Engineer: The target is the putative HTH-type transcriptional regulator YybR from Bacteroidota: MAAIKESSTIQQNKKIALDLCPVTYVMEKIGGYWKPIILYHLSTSDKRYSELKRAIPAVTEKMLIQHLKQLENDGLVIRTAKPVVPPHVTYNLSQSGKGLIPVIQAMAEWAFKEMEGEYK

The starting binder is a nanobody, numbered sequentially along its chain: EVQLVESGGGVVQPGGSLRLSCAASGFTISSYNLYWYRQAAGIERELIASILSSGSTDYVDSVKGRFTISRDNSENTMYLQMNSLRAEDTGLYYCAAPVERRGYLRLYWGQGTLVTVSS

Predicted complex (target, then binder):
């Protein structure tokens, strides 16, 4: 009987893809619907949580909190809490996160051209 | 229309100083993060300094302590004071701003101003 080795874990696929293409590294950090949108809003100004939620009304609070934590853990977003009463918490892009601004803009420019049919 | 126009570039000896300006029109700079980039020949543009809408500043290590980013909200103008210039600071200097217009965020660039550090 042949051994069954057909299933790959998500972790194995990530390892293989990262070895093949550095763009996979970027997709690991900012892939999905909400992370590029959050990064875009933080590129224009530093923001409190409530300002981000107001700017992205379609995202749930649970999703926004979760994604901000992930972006912070990945070193793209900085959370700053000032020692005042009441506590003042803001989010801004790290140096690494700022380096992504031209990347996301290039993706948006390609998308605008595609949606307008300029490549046809 | 959003526009950014750099000025103040020139030729300077090592150890010298220059002050770059970035005049903005079509938006109010106090509401936005603003960025300075530079591009040496044959190299991609690199972010070197930022000033957040809050006024907080940030620098890459290669310019820390030598360059100072600032802004004058009444003149709608950002500045880069460059001191203790070195040959490796030679390049085109661009200001950039990600500005939201008509529901779309766009990264706007100036045309660049040339800084040459040579003896």
């Amino acid at each position: 009987m042949a051994a069954i080795k057909e299933s790959s874990t998500i972790q194995q696929n990530k390892k293989i893809a990262l070895d093949l293409c550095p763009v996979t590294y970027v997709m690991e950090k900012i892939g999905g619907y909400w992370k590029p949108i959050i990064l875009y809003h933080l590129s224009t100004s530093d923001k409190r949580y409530s300002e981000l939620k107001r700017a992205i009304p379609a995202v749930t609070e649970k999703m926004l909190i979760q994604h901000l934590k992930q972006l912070e853990n990945d070193g793209l977003v900085i959370r700053t809490a000032k020692p005042v009463v009441p506590p003042h918490v803001t989010y801004n892009l790290s140096q690494s996160g700022k380096g992504l601004i031209p990347v996301i803009q290039a993706m948006a420019e390609w998308a605008f051209k595609e949606m307008e049919g300029e490549y046809k | 229309e959003v526009q950014l126009v750099e000025s103040g570039g020139g030729v300077v000896q090592p150890g010298g100083s220059l002050r770059l300006s970035c005049a903005a029109s079509g938006f109010t700079i106090s509401s936005y993060n603003l960025y300075w980039y530079r591009q040496a020949a044959g190299i991609e543009r690199e972010l070197i300094a930022s000033i957040l809408s809050s006024g907080s500043t940030d620098y890459v290590d290669s310019v820390k302590g030598r360059f100072t980013i600032s802004r004058d909200n009444s003149e709608n103008t950002m500045y880069l004071q460059m001191n203790s210039l070195r040959a490796e600071d030679t390049g085109l200097y661009y200001c950039a701003a990600p500005v939201e217009r008509r529901g779309y965020l766009r990264l706007y660039w100036g045309q660049g101003t040339l800084v040459t550090v040579s003896s």

Where does it sit?

Analyst: It covers the target's Tyr40 to Asp46, where a helix runs into a loop, along with strand residue Asn92 and a helical face bearing Gln95, Lys98, Ile101, Pro102 and Gln105. The binder's CDR1 hydrogen-bonds to the target backbone, CDR2 meets the charged Asp46 and Lys98, and CDR3 lies across the helices. All structures and binding outcomes here are computed predictions, not experimental measurements.

Engineer: What does the first round, Tyr32Phe in CDR1, do?

Analyst: Predicted binding is about unchanged, and the starting design remains the current lead. Binder Tyr32 rests on target Thr44. Phenylalanine keeps the ring, so the hydroxyl may be dispensable, but the variant cannot be placed reliably enough to check.

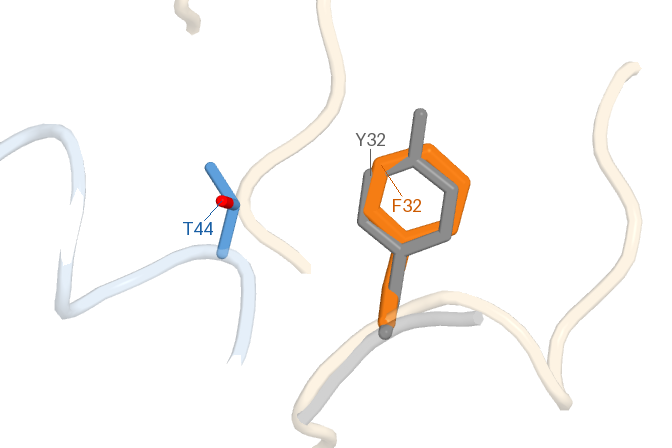
Tyr32Phe beside target Thr44, with the old side chain gray, the new one orange and target residues blue. Dashes in these pictures mark polar contacts in a single prediction; only those that persist from model to model count as bonds in the text.

Engineer: And Pro98Tyr, in CDR3?

Analyst: That is a predicted loss, so it is dropped. Binder Pro98 sits against target Ser43 and Thr44. A large aromatic ring may crowd that spot, though the variant's pose is too uncertain to show it.

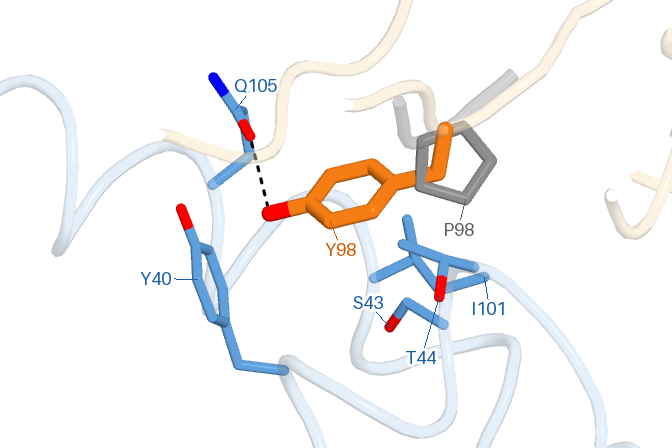
Pro98Tyr with target Tyr40, Ser43, Thr44, Ile101 and Gln105.

Engineer: How does Leu52Ser/Leu105Pro fare?

Analyst: Predicted binding is improved, and this becomes the current lead. In CDR2, Leu52 lies against target Asn92, whereas the small, polar serine only grazes target Asp46, and binder Ser54 loses its hydrogen bond to that aspartate. In CDR3, proline keeps the leucine's contacts with target Tyr40 and Thr44 and adds His41. Its rigid ring may steady the loop against the helix, but this round cannot separate the two substitutions.

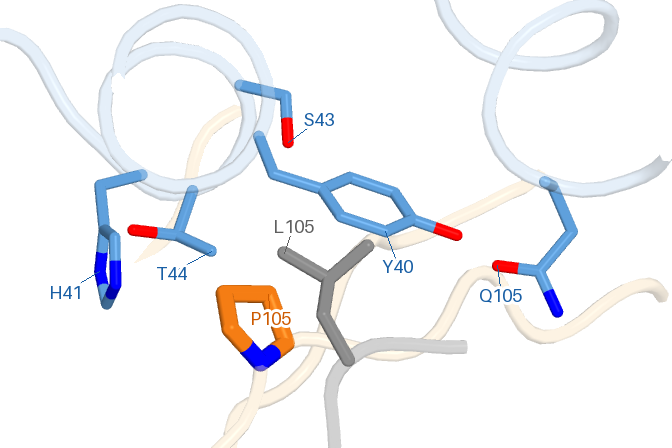
Leu105Pro with target Tyr40, His41, Ser43, Thr44 and Gln105.

Engineer: What about Ser53Thr in CDR2?

Analyst: There is no clear predicted change, so serine stays. Threonine's extra methyl group brings fuller contact with target Ser45, which serine only brushes. Meanwhile binder Tyr35 slips off target Ile101, and the two effects may cancel.

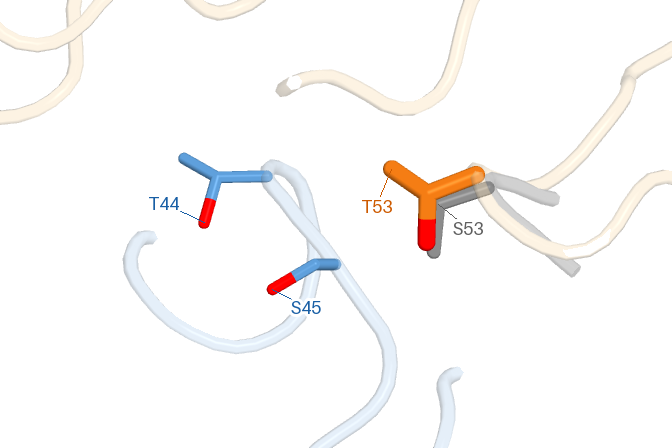
Ser53Thr near target Thr44 and Ser45.

Engineer: And Glu100Thr in CDR3?

Analyst: Predicted binding holds level, and the current lead stands. The glutamate has no stable partner on the target, and threonine just reaches target Thr44, suggesting a peripheral position. Binder Tyr35 again loses contact with target Ile101.

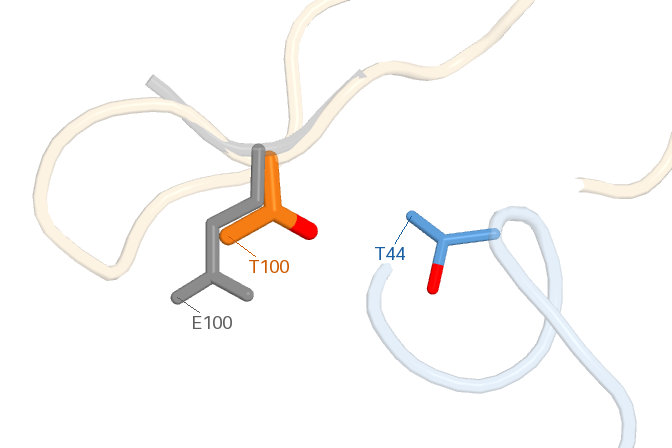
Glu100Thr near target Thr44.

Engineer: What happens with Asp58His/Leu107Ile?

Analyst: A large predicted loss, and neither is kept. In the current lead, Asp58 in CDR2 forms a salt bridge with target Lys98 and a hydrogen bond with Gln95. Leu107 in CDR3 nestles against target Ile101, Pro102 and Gln105, with a backbone hydrogen bond to the last. Histidine removes the negative charge, and isoleucine moves the side chain's branch nearer the backbone. Either could hurt, and there is no dependable pose to examine.

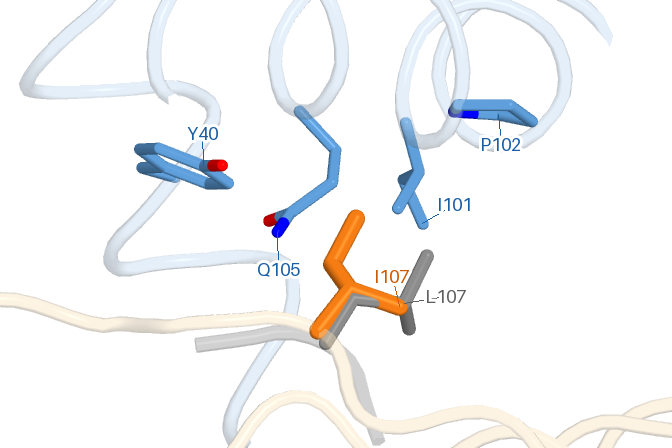
Leu107Ile with target Tyr40, Ile101, Pro102 and Gln105.

Engineer: What does Ser53Glu do?

Analyst: It leaves predicted binding much the same and is not adopted. Glutamate contacts target Ser45 more fully but brings its negative charge near target Asp46. Binder framework residue Tyr37 also gains a hydrogen bond to the backbone of target Lys98. The added contacts may offset the repulsion.

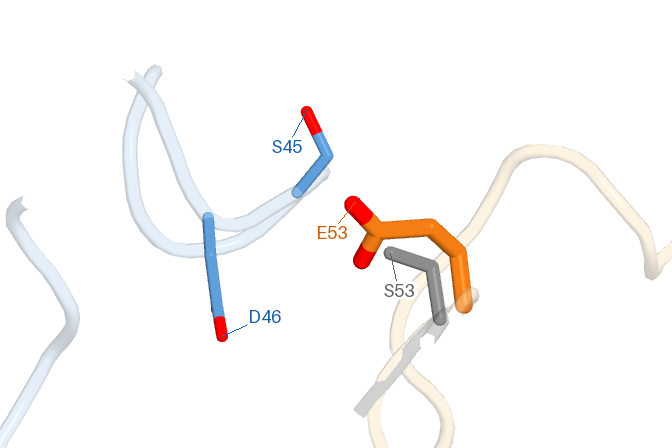
Ser53Glu beside target Ser45 and Asp46.

Engineer: And Ser56Arg, also in CDR2?

Analyst: This is a predicted gain and becomes the current lead. Serine makes no lasting contact, while the long arginine forms a salt bridge with target Asp46 and lies along Asn92. These seem to outweigh the costs: its positive charge approaches target Lys98, binder Asp58 loses its hydrogen bond to target Gln95, and binder Trp109 leaves target Pro102.

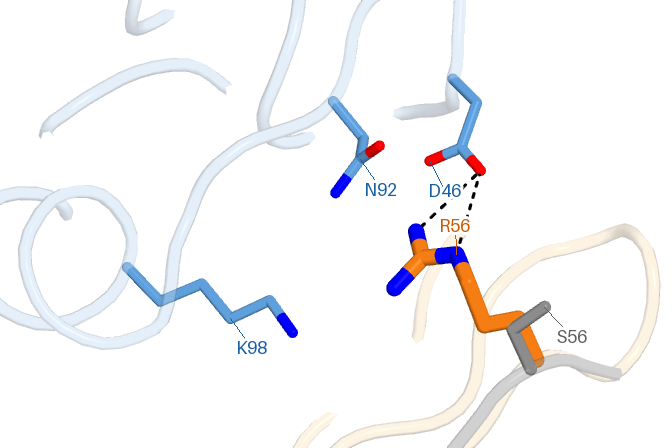
Ser56Arg with target Asp46, Asn92 and Lys98.

Engineer: How about Tyr32Gln/Asn33Tyr in CDR1?

Analyst: Predicted binding is reduced, so both are discarded. Gln32 retains little of the tyrosine's contact with target Thr44. Tyr33 keeps the main-chain hydrogen bond to that threonine, reaches target Lys98 and hydrogen-bonds to Asp46, but lacks the asparagine's bond to the backbone of target Ser43. Wider contact does not ensure a better design, though either substitution could be responsible here.

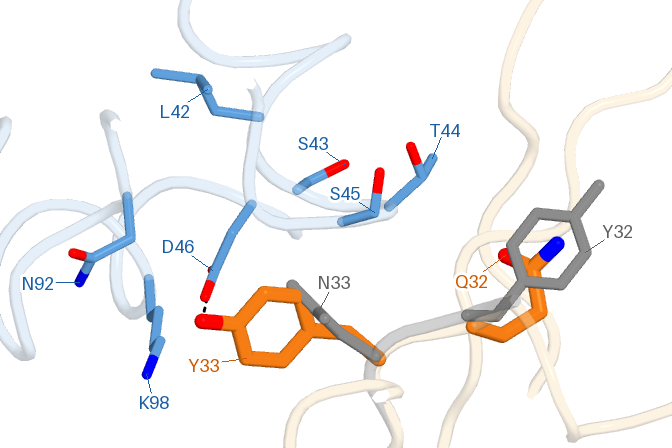
Tyr32Gln/Asn33Tyr with target Leu42 to Asp46, Asn92 and Lys98.

Engineer: What comes of Leu107Met?

Analyst: A predicted loss, and leucine stays. Methionine preserves the contact with target Ile101 and the backbone hydrogen bond to Gln105, but no longer packs against Pro102 or Gln105. Both side chains are hydrophobic, so the branched shape of leucine probably covers this helical patch better.

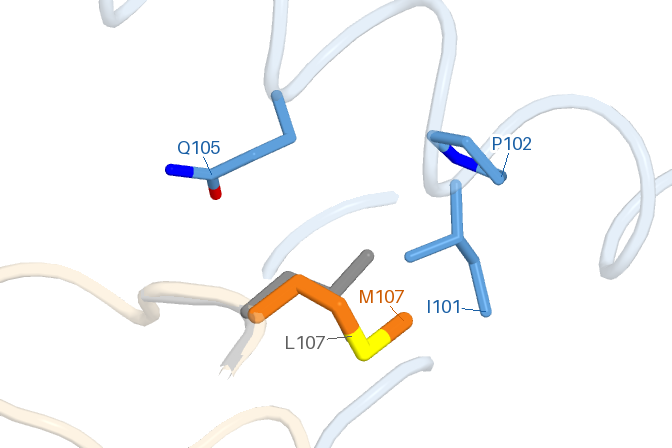
Leu107Met against target Ile101, Pro102 and Gln105.

Engineer: And Pro98His?

Analyst: Predicted binding falls below that of the current lead. Histidine adds contacts with target Tyr40 and Ile101 and hydrogen bonds to Ser43 and Gln105. Nearby, binder Asn33 switches its hydrogen bond from the backbone of target Ser43 to that of Leu42. The contacts do not explain the loss, although burying a bulky polar ring may be costly.

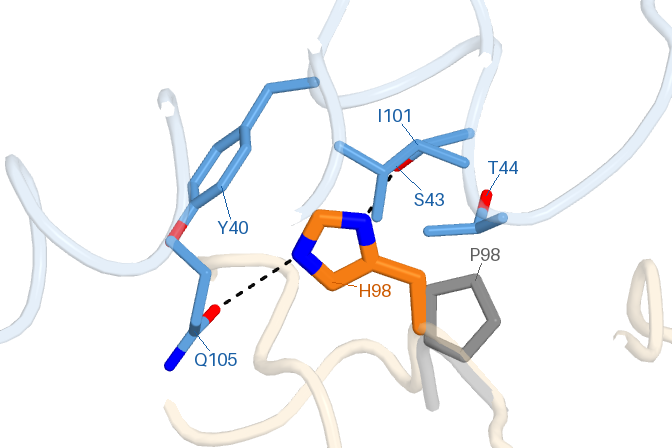
Pro98His with target Tyr40, Ser43, Thr44, Ile101 and Gln105.

Engineer: What about Ser52Leu, which restores the starting residue?

Analyst: Predicted binding is sharply reduced, so serine is retained. Leucine presses against target Asp46 and Asn92, and binder Arg56 loses both its salt bridge and its packing with those same residues. New contacts from binder Ser53 do not compensate. Leucine appears to take the space the arginine needs, so this says little about position 52 when Arg56 is absent.

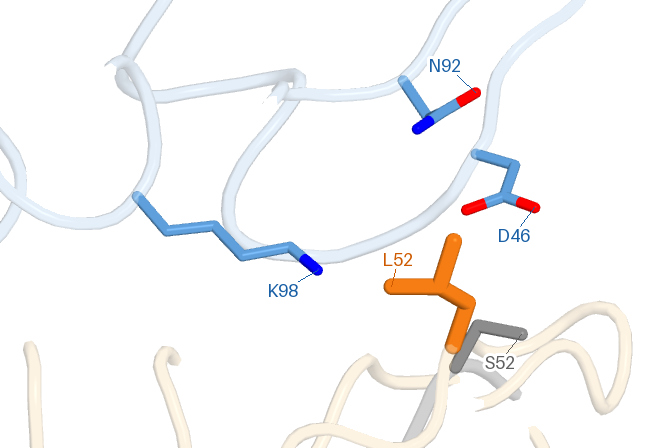
Ser52Leu with target Asp46, Asn92 and Lys98.

Engineer: How does Asn33Leu do?

Analyst: It brings a large predicted loss and is rejected. Leucine is similar in size, still touches target Thr44 and Ser45, and keeps the main-chain hydrogen bond. It has no amide to bond to the backbone of target Ser43, however, which may leave a buried polar group without a partner. Binder Pro105 also loses contact with target His41.

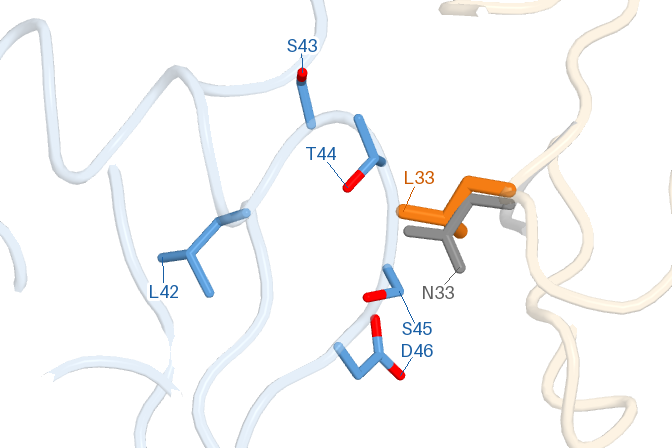
Asn33Leu along target Leu42 to Asp46.

Engineer: And Ser53Gly/Pro98Tyr?

Analyst: The pair reduces predicted binding and is not carried forward. Glycine gives up a faint contact with target Ser45. Tyr98 reaches target Ile101, but binder Tyr35 and Leu107 both lose their hold on it, as though the new ring displaces them. That fits the earlier loss with Pro98Tyr alone, although glycine may contribute.

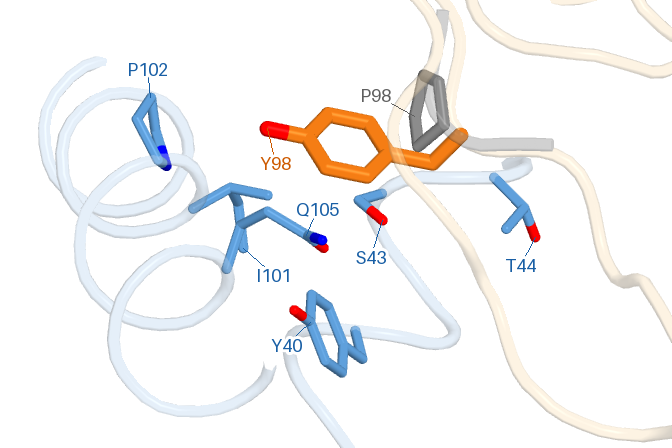
Pro98Tyr with target Tyr40, Ser43, Thr44, Ile101, Pro102 and Gln105.

Engineer: What does Tyr32Arg give?

Analyst: A predicted loss, leaving the current lead in place. Arginine only skims target Thr44, and binder Leu107 stops packing against target Gln105, though binder Asn33 and Ser53 gain contacts. Since phenylalanine is tolerated, a flat ring probably suits this position better than a flexible polar chain.

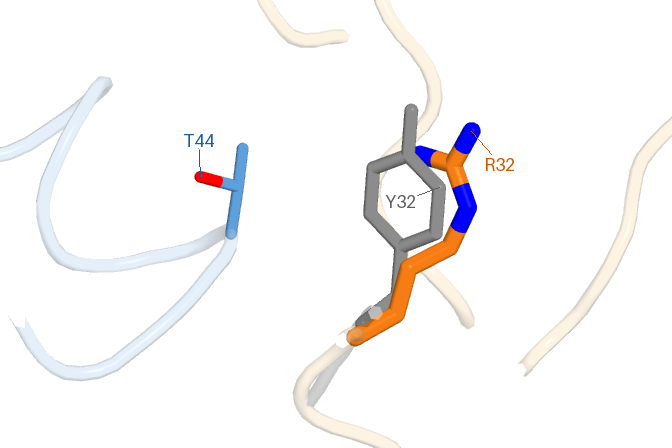
Tyr32Arg beside target Thr44.

Engineer: And Ser52Asp?

Analyst: Predicted binding is reduced, and serine stays. Aspartate gains a salt bridge with target Lys98 but sits against the negatively charged target Asp46, while binder Arg56 comes away from target Asn92. Repulsion and the disturbed arginine plausibly cost more than the new bridge provides.

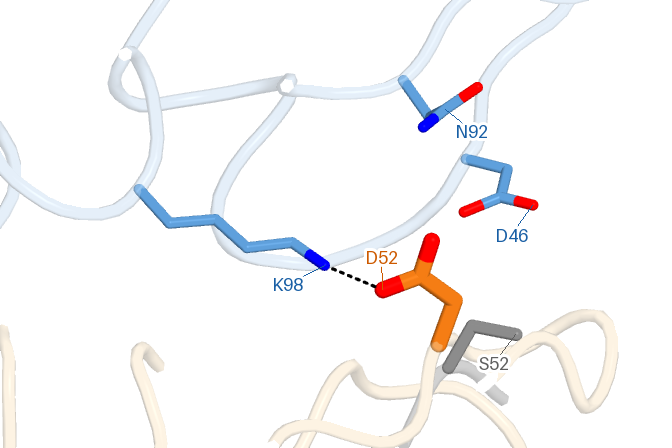
Ser52Asp with target Asp46, Asn92 and Lys98.

Engineer: How does Pro98His/Pro105His turn out?

Analyst: It is a predicted loss, so neither is adopted. His105 touches target Tyr40, His41 and Thr44, just as proline does. His98 adds contact with target Tyr40 and a hydrogen bond to Ser43. These contacts offer no clear cause, but Pro98His is already unfavorable alone, so His105 cannot be judged separately.

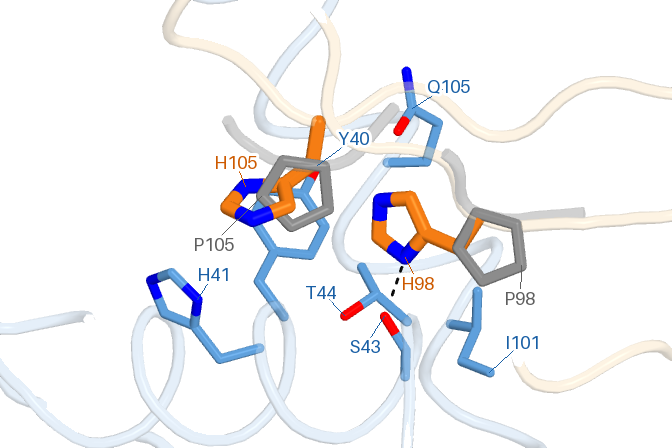
Pro98His/Pro105His with target Tyr40, His41, Ser43, Thr44, Ile101 and Gln105.

Engineer: What about Pro98Val?

Analyst: Predicted binding is improved, making this the current lead. Valine keeps the contacts with target Ser43 and Thr44 and adds Tyr40, although binder Asn33 loses its bond to the backbone of target Ser43. Histidine also reaches that tyrosine, so the advantage probably lies in doing so with a compact, nonpolar side chain.

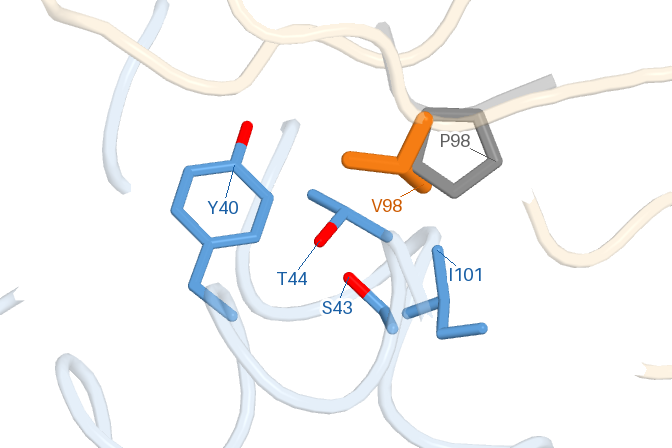
Pro98Val with target Tyr40, Ser43, Thr44 and Ile101.

Engineer: And Tyr35Asp in CDR1?

Analyst: The result is a predicted loss, and tyrosine stays. Binder Tyr35 hydrogen-bonds to the backbone of target Ser43 and lies against Lys98 and Ile101. Aspartate scarcely reaches that lysine. It seems too short to exploit the opposite charge or replace the ring's packing.

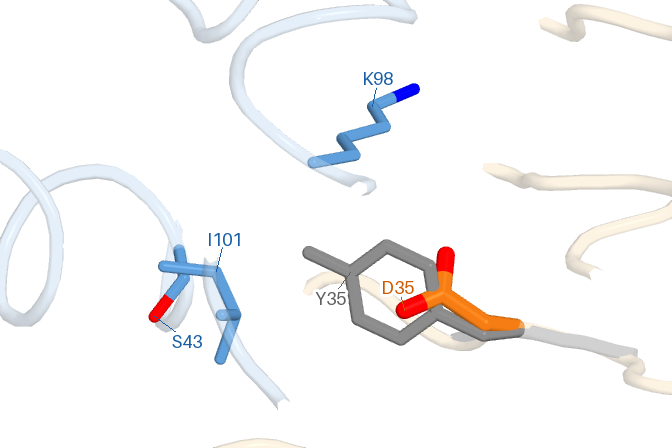
Tyr35Asp with target Ser43, Lys98 and Ile101.

Engineer: Which design is best overall?

Analyst: The one carrying Leu52Ser/Ser56Arg/Pro98Val/Leu105Pro: EVQLVESGGGVVQPGGSLRLSCAASGFTISSYNLYWYRQAAGIERELIASISSSGRTDYVDSVKGRFTISRDNSENTMYLQMNSLRAEDTGLYYCAAVVERRGYPRLYWGQGTLVTVSS

It shows a large predicted gain over the start, with moderate confidence in the modelled interface.

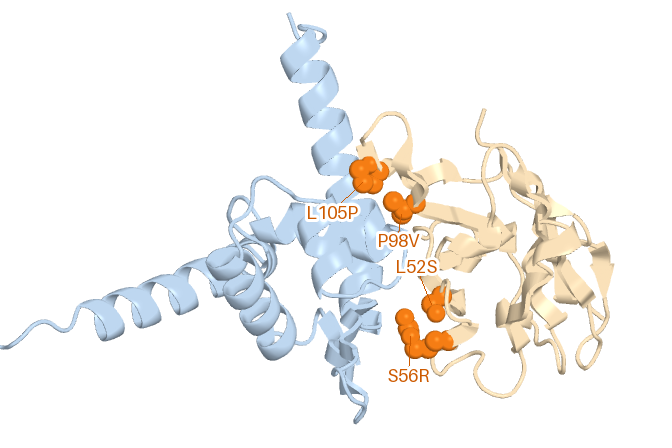
The final complex, with the target pale blue, the binder pale orange and side chains that differ from the start as orange spheres.

Engineer: So what does this target want from a binder?

Analyst: Along the target's Tyr40 to Thr44, the predictions favor compact nonpolar residues: valine at binder position 98 and, less certainly because it arrives in a pair, proline at 105. On the neighboring helix they favor binder Leu107 over target Ile101, Pro102 and Gln105. In CDR1 they favor an aromatic ring at 32, with Asn33 and Tyr35 hydrogen-bonding to the target backbone, at Leu42 and Ser43 respectively in the final design.

For the target's charges, they favor binder Arg56 facing target Asp46, with a small Ser52 leaving it room and, in the final design, bonding to the same aspartate. Binder Asp58 pairs with target Lys98, though its contribution is never isolated. Binder positions 53 and 100 tolerate the single substitutions tried.

The predictions disfavor bulky rings at binder position 98, leucine or aspartate at 52 beside Arg56, arginine at 32, methionine at 107, and replacing Asn33 or Tyr35. A new contact is seldom favored when it costs a neighbor its own.